A minibinder against a Fibrella response regulator

The binder covered a strand and neighboring loops of a LytR/AlgR family response regulator transcription factor from Fibrella. This surface mixed aliphatic and aromatic side chains with charged ones. All structures and outcomes here were computed by prediction, and none was measured in an assay.

The target sequence, possibly a single domain of the protein, was: MKRVPYKRGEQTFEPENVAYLIGESNYSHVHQVDGEVILSCRNLKWFEDQWPAFVRLHKSALINVNSIAYYATGESNRVVMTDNAELIIARRRVPEVFSLLAAKGITKKEDELAYDDSSSYM

The 63-residue starting binder was: MKRYKLIELIDEDGLLVRAKAEDEEERIEIFKEVRRAFLEKYGIGNLYAIFRKNGEIEVYIED

In silico complex, binder last:
């Protein structure tokens, strides 16, 4: 077997440095907490099986609970990451995801749904 | 730029390419081209790319 001559000097990305992953086609876009993105040939399931602190929001989004700023309900049900990325939670998964995030003490915010703020000046 | 040069001698971190690209779409295209070339030449397709904040892309061999 022909071996590619290289040394292992850089570790594979550590889960602590990953904020969330977005699946696309045959690749995963790994969004790091420092703002850099890694394009990987591994699918989301490969990461999900190894990283217990990650929660699946839908078929194409896997997030690190430790990188969540808050989750929100109202006009949309979503998770907001510490880098301000907003990720929608699949409708069927909302009860499970909200329950898990509440159990972990993640901050919940509610959108103002009844009317917009401009009515307050009337 | 649409050109990049494979590093003939892979460094100790497994770096294959470092290039600056105009946008994310070009960085993805560079990665896919490098992966195809590396797979054809060596039969190895487990690579990854880091999209740096300064606009560079770095392509590495995954262990």
């Amino acid at each position: 077997m022909k071996r590619v001559p290289y040394k292992r000097g850089e570790q594979t990305f550590e889960p602590e440095n990953v904020a969330y992953l977005i699946g696309e086609s045959n690749y995963s876009h790994v969004h790091q907490v420092d703002g850099e993105v890694i394009l990987s040939c591994r699918n989301l399931k490969w990461f999900e099986d190894q990283w217990p602190a990650f929660v699946r929001l839908h078929k194409s989004a896997l997030i690190n609970v430790n990188s969540i700023a808050y989750y929100a309900t109202g006009e949309s049900n979503r998770v907001v990451m510490t880098d301000n990325a907003e990720l929608i939670i699949a409708r069927r998964r909302v009860p499970e995801v909200f329950s898990l995030l509440a159990a972990k003490g993640i901050t919940k915010k509610e959108d103002e749904l009844a009317y917009d703020d401009s009515s307050s000046y009337m | 730029m649409k050109r990049y040069k494979l590093i003939e001698l892979i460094d100790e971190d497994g770096l294959l390419v470092r290039a600056k690209a105009e946008d994310e779409e070009e960085r993805i295209e560079i990665f896919k081209e490098v992966r195809r070339a590396f797979l054809e030449k060596y039969g190895i397709g487990n690579l990854y790319a880091i999209f740096r904040k300064n606009g560079e892309i770095e392509v590495y061999i995954e262990d």

At the start, the binder's second strand paired with the target's strand at Val37 and Leu39, while its helix rested on the target's Tyr27, His29, Leu39 and Cys41. Its acidic tail reached the target's Arg8 and Arg42. Each variant was made from the best design so far and compared with it.

Ile10Glu+Ile61Val left computed binding about the same. In the binder's loop, position 10 traded a faint contact with the target's Val4 for one with Lys7. On the third strand, Ile61 had packed against the target's Val4, whereas the smaller valine lay against Arg8. The binder's Leu16 and Phe38 also gained the target's Tyr6. This rearrangement brought no net benefit, and the starting design stayed.

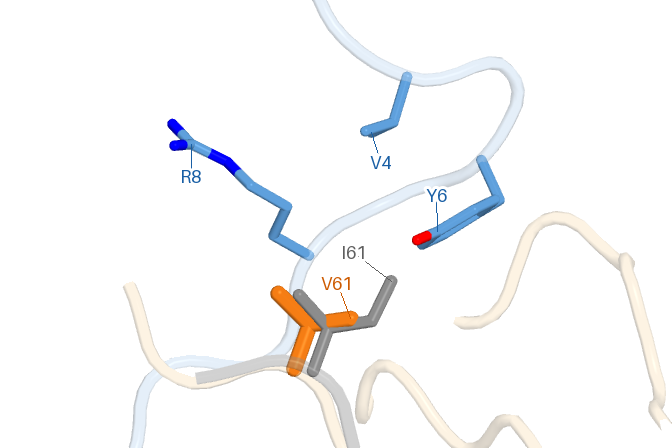
Ile61Val near the target's Val4, Tyr6 and Arg8, with the old side chain gray, the new one orange and target residues blue. Dashes in these pictures mark polar contacts in a single prediction; some don't hold up in repeat predictions, and the text doesn't count them.

With Glu12Pro+Glu62Asp, computed binding went up. Glu12 had only grazed the target's Lys7, but Pro12 formed a backbone hydrogen bond with it, perhaps because proline restricted the loop's shape. The shorter Asp62 kept the salt bridge to the target's Arg42. Either change could have been responsible, and both were carried forward.

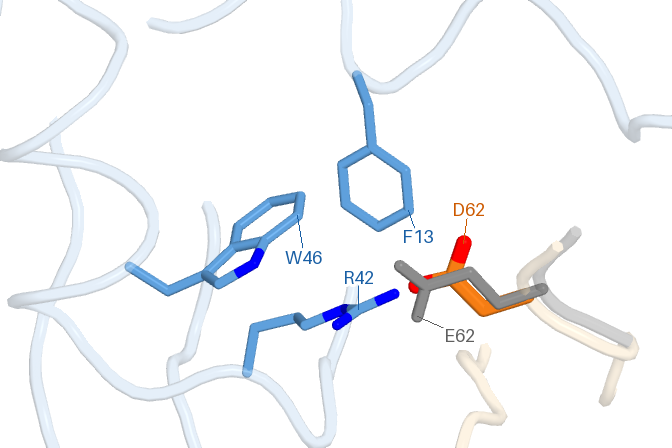
Glu62Asp beside the target's Phe13, Arg42 and Trp46.

Pro12Gln+Ala49Val sent computed binding far down. No reliable pose emerged, so the new contacts were unknown. Pro12 had bonded to the backbone of the target's Lys7, and Ala49, in the pairing strand, to that of Leu39. A branched valine may have crowded the pairing, though losing the proline could also have mattered. Both changes were dropped.

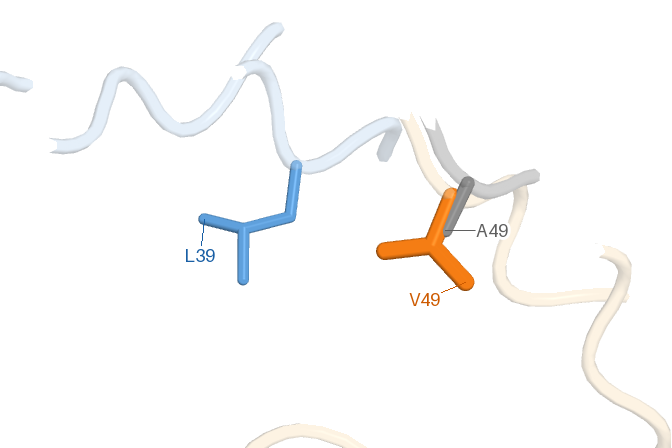
Ala49Val next to the target's Leu39.

Leu9Glu+Ile50Trp made little difference to computed binding. Position 9 had no stable target contact in either form. On the pairing strand, Ile50 had skimmed the target's surface, while tryptophan packed on Glu36 and Ile38 and hydrogen-bonded to Glu36. The binder's Lys53 added a backbone bond to that same glutamate. The extra contacts gave no evident advantage, and the variant was set aside.

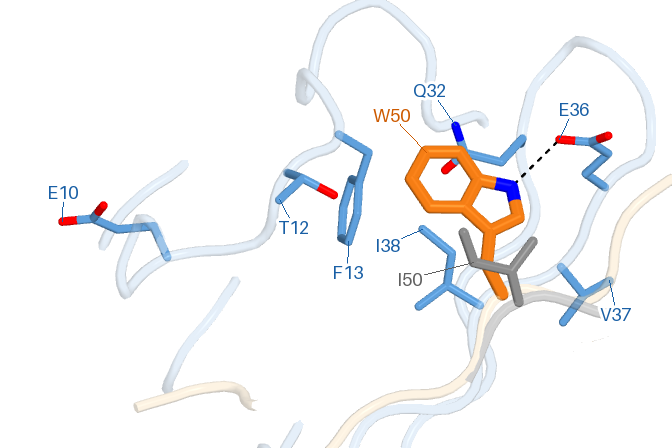
Ile50Trp among target residues including Thr12, Glu36, Val37 and Ile38.

Computed binding went down with Tyr42Val+Ile50Val, which was discarded. The helix residue Tyr42 had brushed the target's Met1, and valine made no lasting contact. Val50 kept light contact with the target's Glu36, Val37 and Ile38 but lost Thr12. Both changes removed side-chain bulk, although such faint contacts explained the decline poorly.

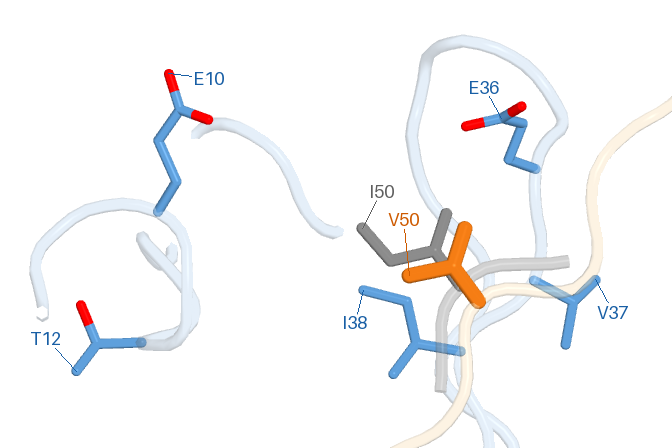
Ile50Val facing the target's Glu10, Thr12, Glu36, Val37 and Ile38.

Phe51Leu+Asp63Gln raised computed binding and became the best design so far. Like phenylalanine, Leu51 bonded to the backbone of the target's Val37 and packed on Val37 and Leu39, so this aliphatic patch did not require an aromatic partner. The terminal residue gave up a backbone bond to the target's Tyr6 and just reached Arg42, while the binder's Pro12 lost its bond to Lys7. The contacts did not account for the gain.

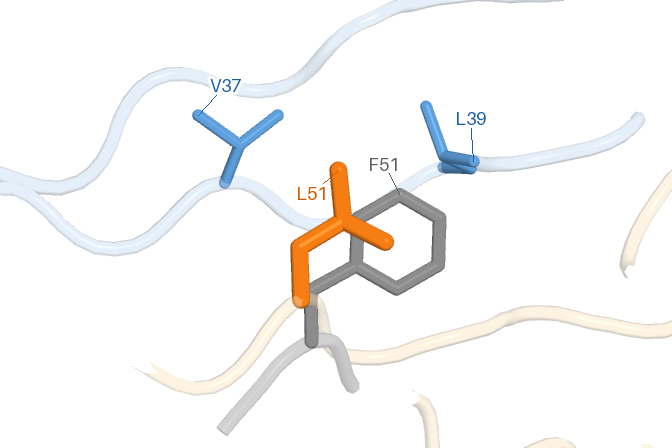
Phe51Leu against the target's Val37 and Leu39.

After Leu16Ile+Glu24Phe, computed binding held roughly steady. Neither residue at position 16, on the first strand, kept contact with the target. In the helix, Phe24 packed on the target's Val37, which glutamate had scarcely reached. Although this was a reasonable hydrophobic match, the pair brought no improvement and was not kept.

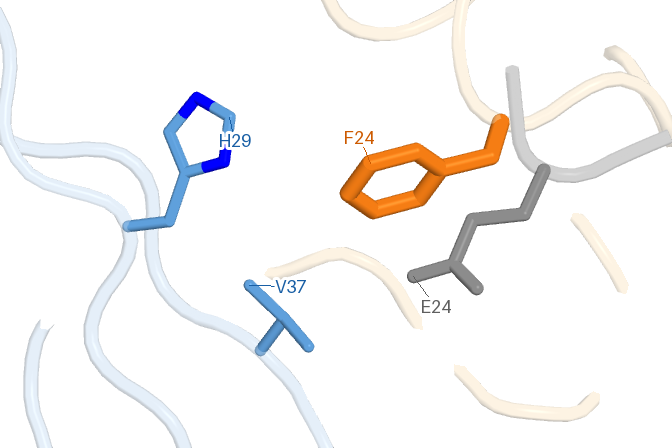
Glu24Phe near the target's His29 and Val37.

Ile7Phe+Arg36Glu+Glu58Leu left computed binding essentially unchanged and was not adopted. The positions lay in a loop, the helix and the third strand, and none touched the target consistently before or after. That probably explained why even a charge reversal was tolerated.

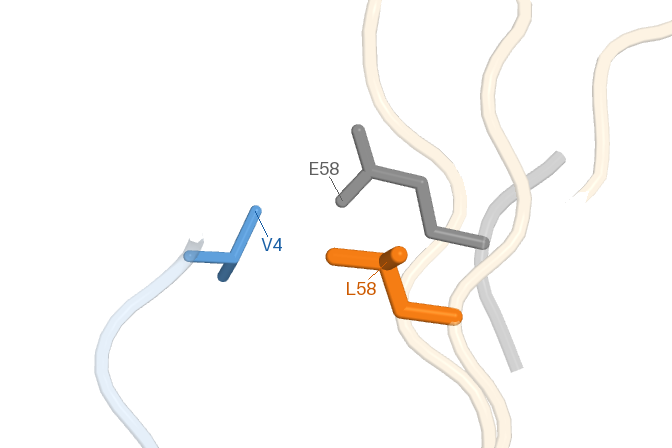
Glu58Leu with the target's Val4.

Under Tyr48Phe+Ala49Arg, computed binding fell steeply, and the variant was rejected. It had no dependable pose. Tyr48 had packed on the target's Phe13 and Ile38, beside the backbone bond from Ala49 to the target's Leu39. Phenylalanine removed only a hydroxyl, whereas arginine put a long, charged chain next to a hydrophobic residue. Arginine seemed the likelier cause, but it was not tested alone.

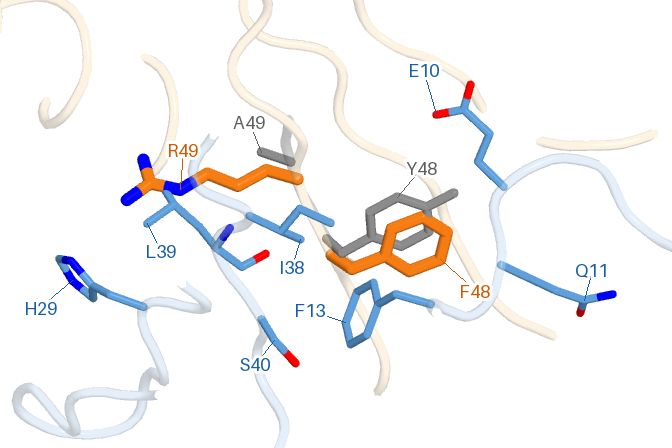
Tyr48Phe+Ala49Arg laid onto the earlier design's pose, with target residues including Phe13, Ile38 and Leu39.

Leu47Ala+Ala49Phe drove computed binding far down and was discarded. The model could not place this binder with confidence. Leu47 and Ala49 had bonded to the backbones of the target's Cys41 and Leu39. Alanine and phenylalanine can make such bonds, which pointed to side-chain fit. Valine, arginine and phenylalanine at position 49 had now each accompanied a lost pose, suggesting a lack of room, though each came with a second change.

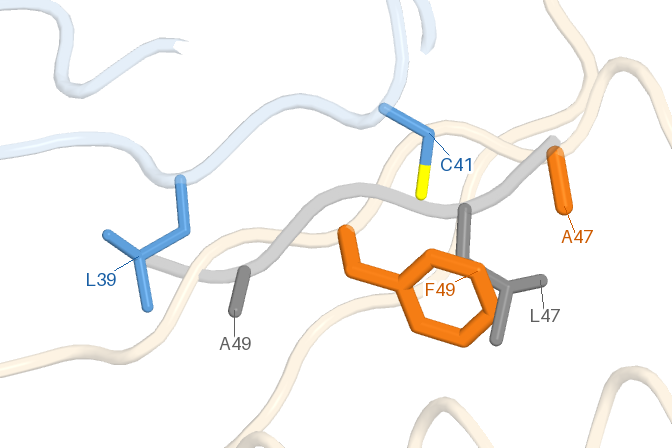
Leu47Ala+Ala49Phe laid onto the earlier design's pose, beside the target's Leu39 and Cys41.

Ile10Pro+Asp13Ser+Ala37Asp moved computed binding up. None of the old residues had steadily touched the target, and of the new ones only the loop residue Ser13 did, lightly, at Arg8, Gly9 and Glu10. The pose shifted, however: the binder's Leu16 and Phe38 packed on the target's Tyr6, and its Tyr42 on Val4. The benefit may therefore have been indirect, through closer seating against the target's N-terminal loop. All three changes were retained.

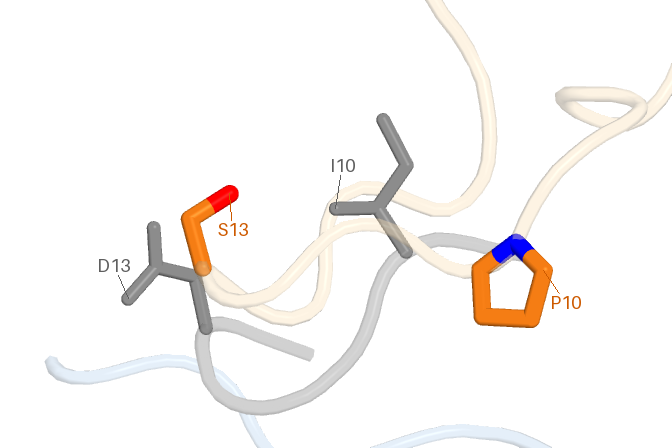
Ile10Pro and Asp13Ser, with the old binder laid onto the new pose and no target residue close enough to draw.

With Leu47Tyr+Leu51Met+Tyr60Thr, computed binding dropped sharply. The binder took a different pose. Tyr47 packed on the target's Cys41 and made a backbone bond to Arg42, replacing leucine's bond to Cys41. Met51 paired with the target's Leu39 instead of Val37, suggesting that the strands had slipped out of register. Thr60 only grazed the target's Gly9, where tyrosine had packed. No single change could be blamed, and none was kept.

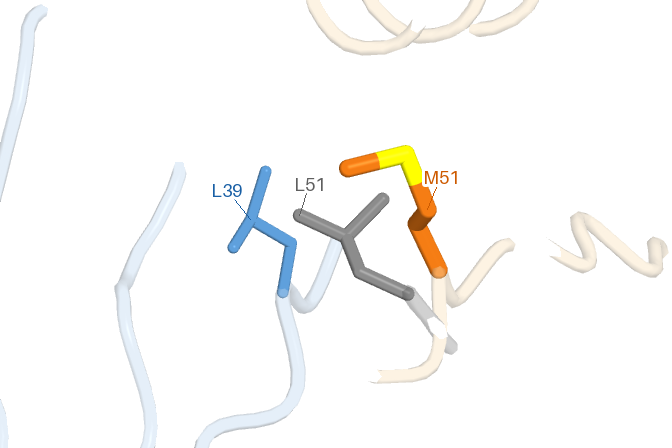
Leu51Met near the target's Leu39, with the old binder laid onto the new pose.

Lys32Trp+Asn46Gln took computed binding a long way down and was rejected. In the helix, Lys32 had packed on the target's Tyr27 and formed a salt bridge with Glu24, and neutral tryptophan preserved only the packing. The loop residue Gln46 hydrogen-bonded to and packed on the target's Arg42, which asparagine had merely brushed. Despite some gains elsewhere, the binder's Leu16 and Phe38 lost the target's Tyr6, and its Phe31 lost Tyr27. The missing charge pair and the disturbed packing may both have contributed.

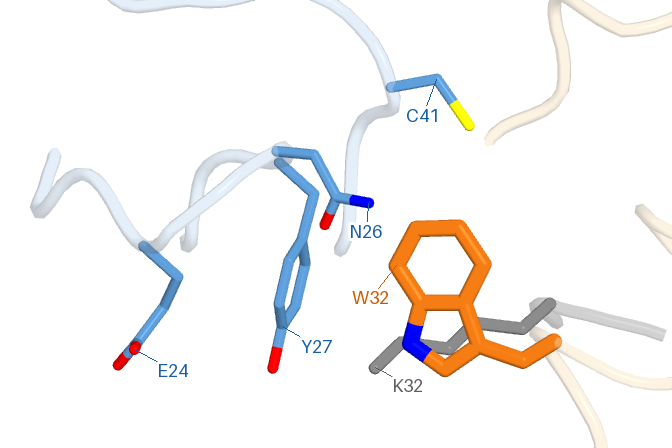
Lys32Trp beside the target's Glu24, Asn26, Tyr27 and Cys41.

A large fall in computed binding followed Ile44Leu+Tyr48Gln, and neither change survived. The pose became uncertain. The loop residue Ile44 had packed on the target's Val4. Tyr48 had packed on the target's Gly9, Gln11 and Ile38 while hydrogen-bonding to the backbone at Glu10 and Gln11. Glutamine can form hydrogen bonds but lacks the broad ring, so it plausibly could not fill both roles. A contribution from Leu44 remained possible.

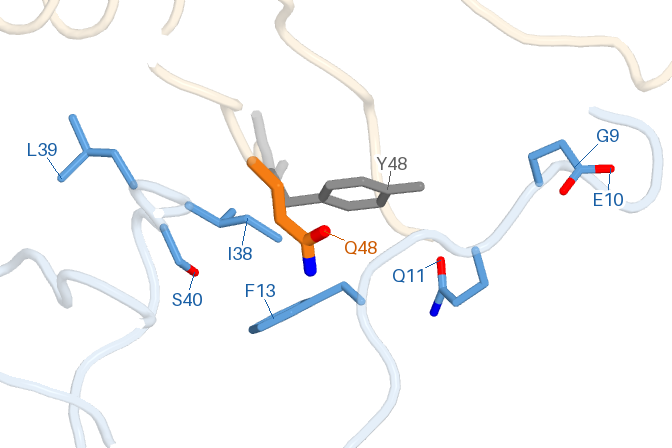
Tyr48Gln among target residues including Gly9, Glu10, Gln11 and Ile38.

Gly14Tyr+Phe31Met lowered computed binding greatly and was abandoned. No trustworthy pose was found. Gly14 had sat lightly against the target's Lys7 and Arg8, where tyrosine might have crowded the loops or prevented a bend that glycine allowed. Phe31 had spanned the target's Tyr27, Leu39 and Cys41, and flexible methionine might have filled that site less well than a rigid ring.

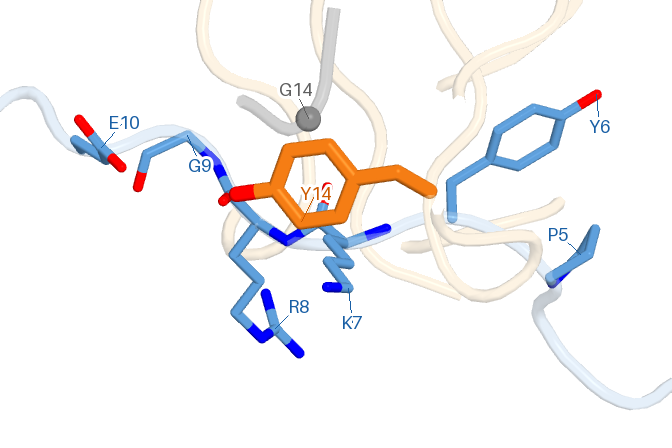
Gly14Tyr laid onto the earlier design's pose, beside the target's loop from Pro5 to Glu10.

For Phe31Tyr+Asp62Glu, computed binding went down, so the best design so far stood. Tyr31 still packed on the target's Tyr27 and Leu39 but exchanged packing on Cys41 for a hydrogen bond to its backbone. Glu62 kept the salt bridge to the target's Arg42 but lacked aspartate's backbone bond to Arg8. The binder's Tyr42 also lost the target's Tyr6, and its Tyr48 the bond to Glu10. Together with the earlier gain involving Glu62Asp, this suggested a preference for the shorter acid, though neither variant isolated it.

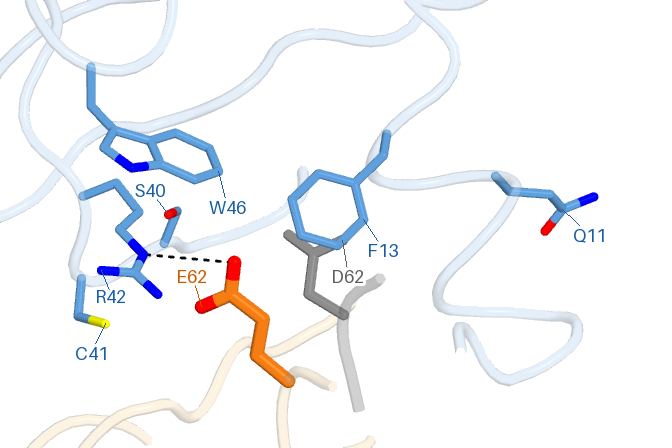
Asp62Glu near target residues including Phe13, Cys41, Arg42 and Trp46.

Ala49Gly+Arg52Asn produced no clear shift in computed binding and was not carried forward. Gly49 kept the backbone bond to the target's Leu39 without alanine's packing, consistent with a site that accepts small residues. Asn52 only skirted the target's Glu36, losing arginine's salt bridge. The binder's Ile44 and Lys53 lost some packing, while its Ile61 gained the target's Tyr6. The salt bridge thus appeared dispensable in this setting.

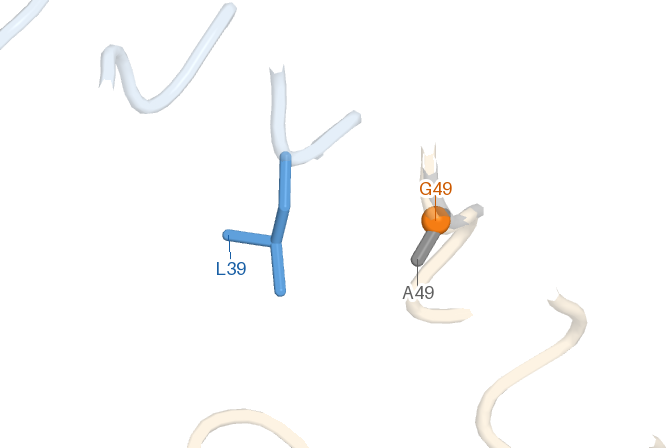
Ala49Gly next to the target's Leu39.

Computed binding went far down with Ile28Phe+Lys53Arg, which was rejected. Ile28 had packed on the target's Leu39, and the larger ring also reached Glu24, Tyr27 and His29. Arg53 kept lysine's bond to the backbone of the target's Asp34 but lost its packing on Gly35 and Glu36. The binder gained packing on the target's Ser40 and Phe13, yet lost the bridge from Lys32 to the target's Glu24, along with Phe38's contact on Tyr6 and Tyr42's on Val4. The added bulk may have displaced the helix.

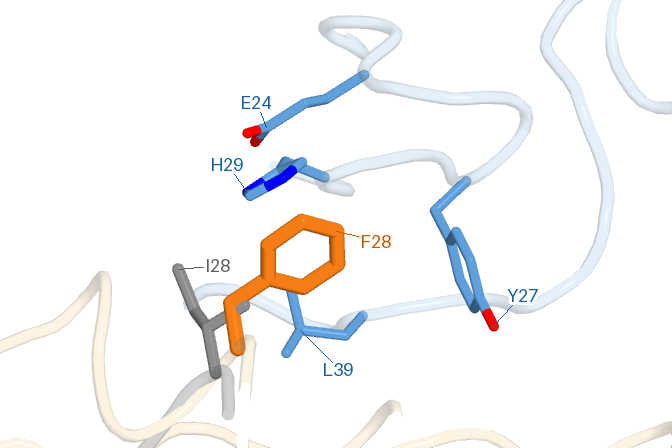
Ile28Phe among the target's Glu24, Tyr27, His29 and Leu39.

The best design overall combined Glu12Pro+Glu62Asp, Phe51Leu+Asp63Gln and Ile10Pro+Asp13Ser+Ala37Asp. Its computed binding was far above that of the start, and its interface was predicted with confidence.

Its sequence was: MKRYKLIELPDPSGLLVRAKAEDEEERIEIFKEVRRDFLEKYGIGNLYAILRKNGEIEVYIDQ

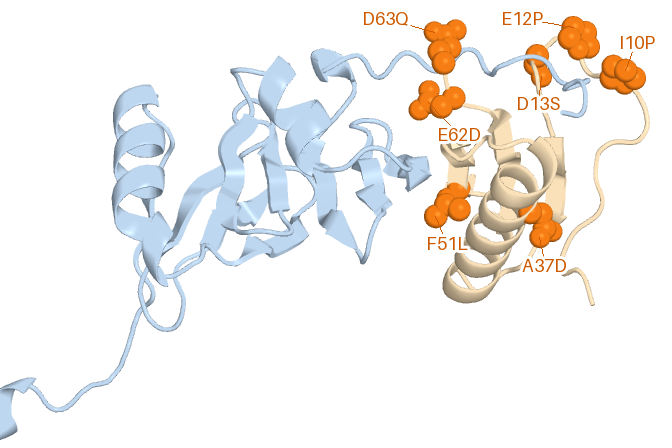
The final complex, with the target pale blue, the binder pale orange and side chains that differ from the start as orange spheres.

The predictions favored a binder strand held in register, with positions 47, 49 and 51 bonded to the backbones of the target's Cys41, Leu39 and Val37. They favored alanine or glycine at 49, leucine at 51, and tyrosine at 48 to link the target's Ile38 with its Gly9 to Gln11 loop. On the helix, the preferred set was a compact Ile28, a hydrophobic Phe31 ring over the target's Tyr27, Leu39 and Cys41, and a positive Lys32 facing its Glu24. The binder's Leu16, Phe38, Tyr42 and Ile44 supplied hydrophobic cover for the target's Val4 to Tyr6, and its Asp62 offered a short acid to the target's Arg42.

Since changes always came in groups, these preferences were inferences. The predictions argued against bulk at binder positions 14, 28 and 49, against giving up the rings at 31 and 48, and against adding contacts at the expense of those that seated the helix and strand.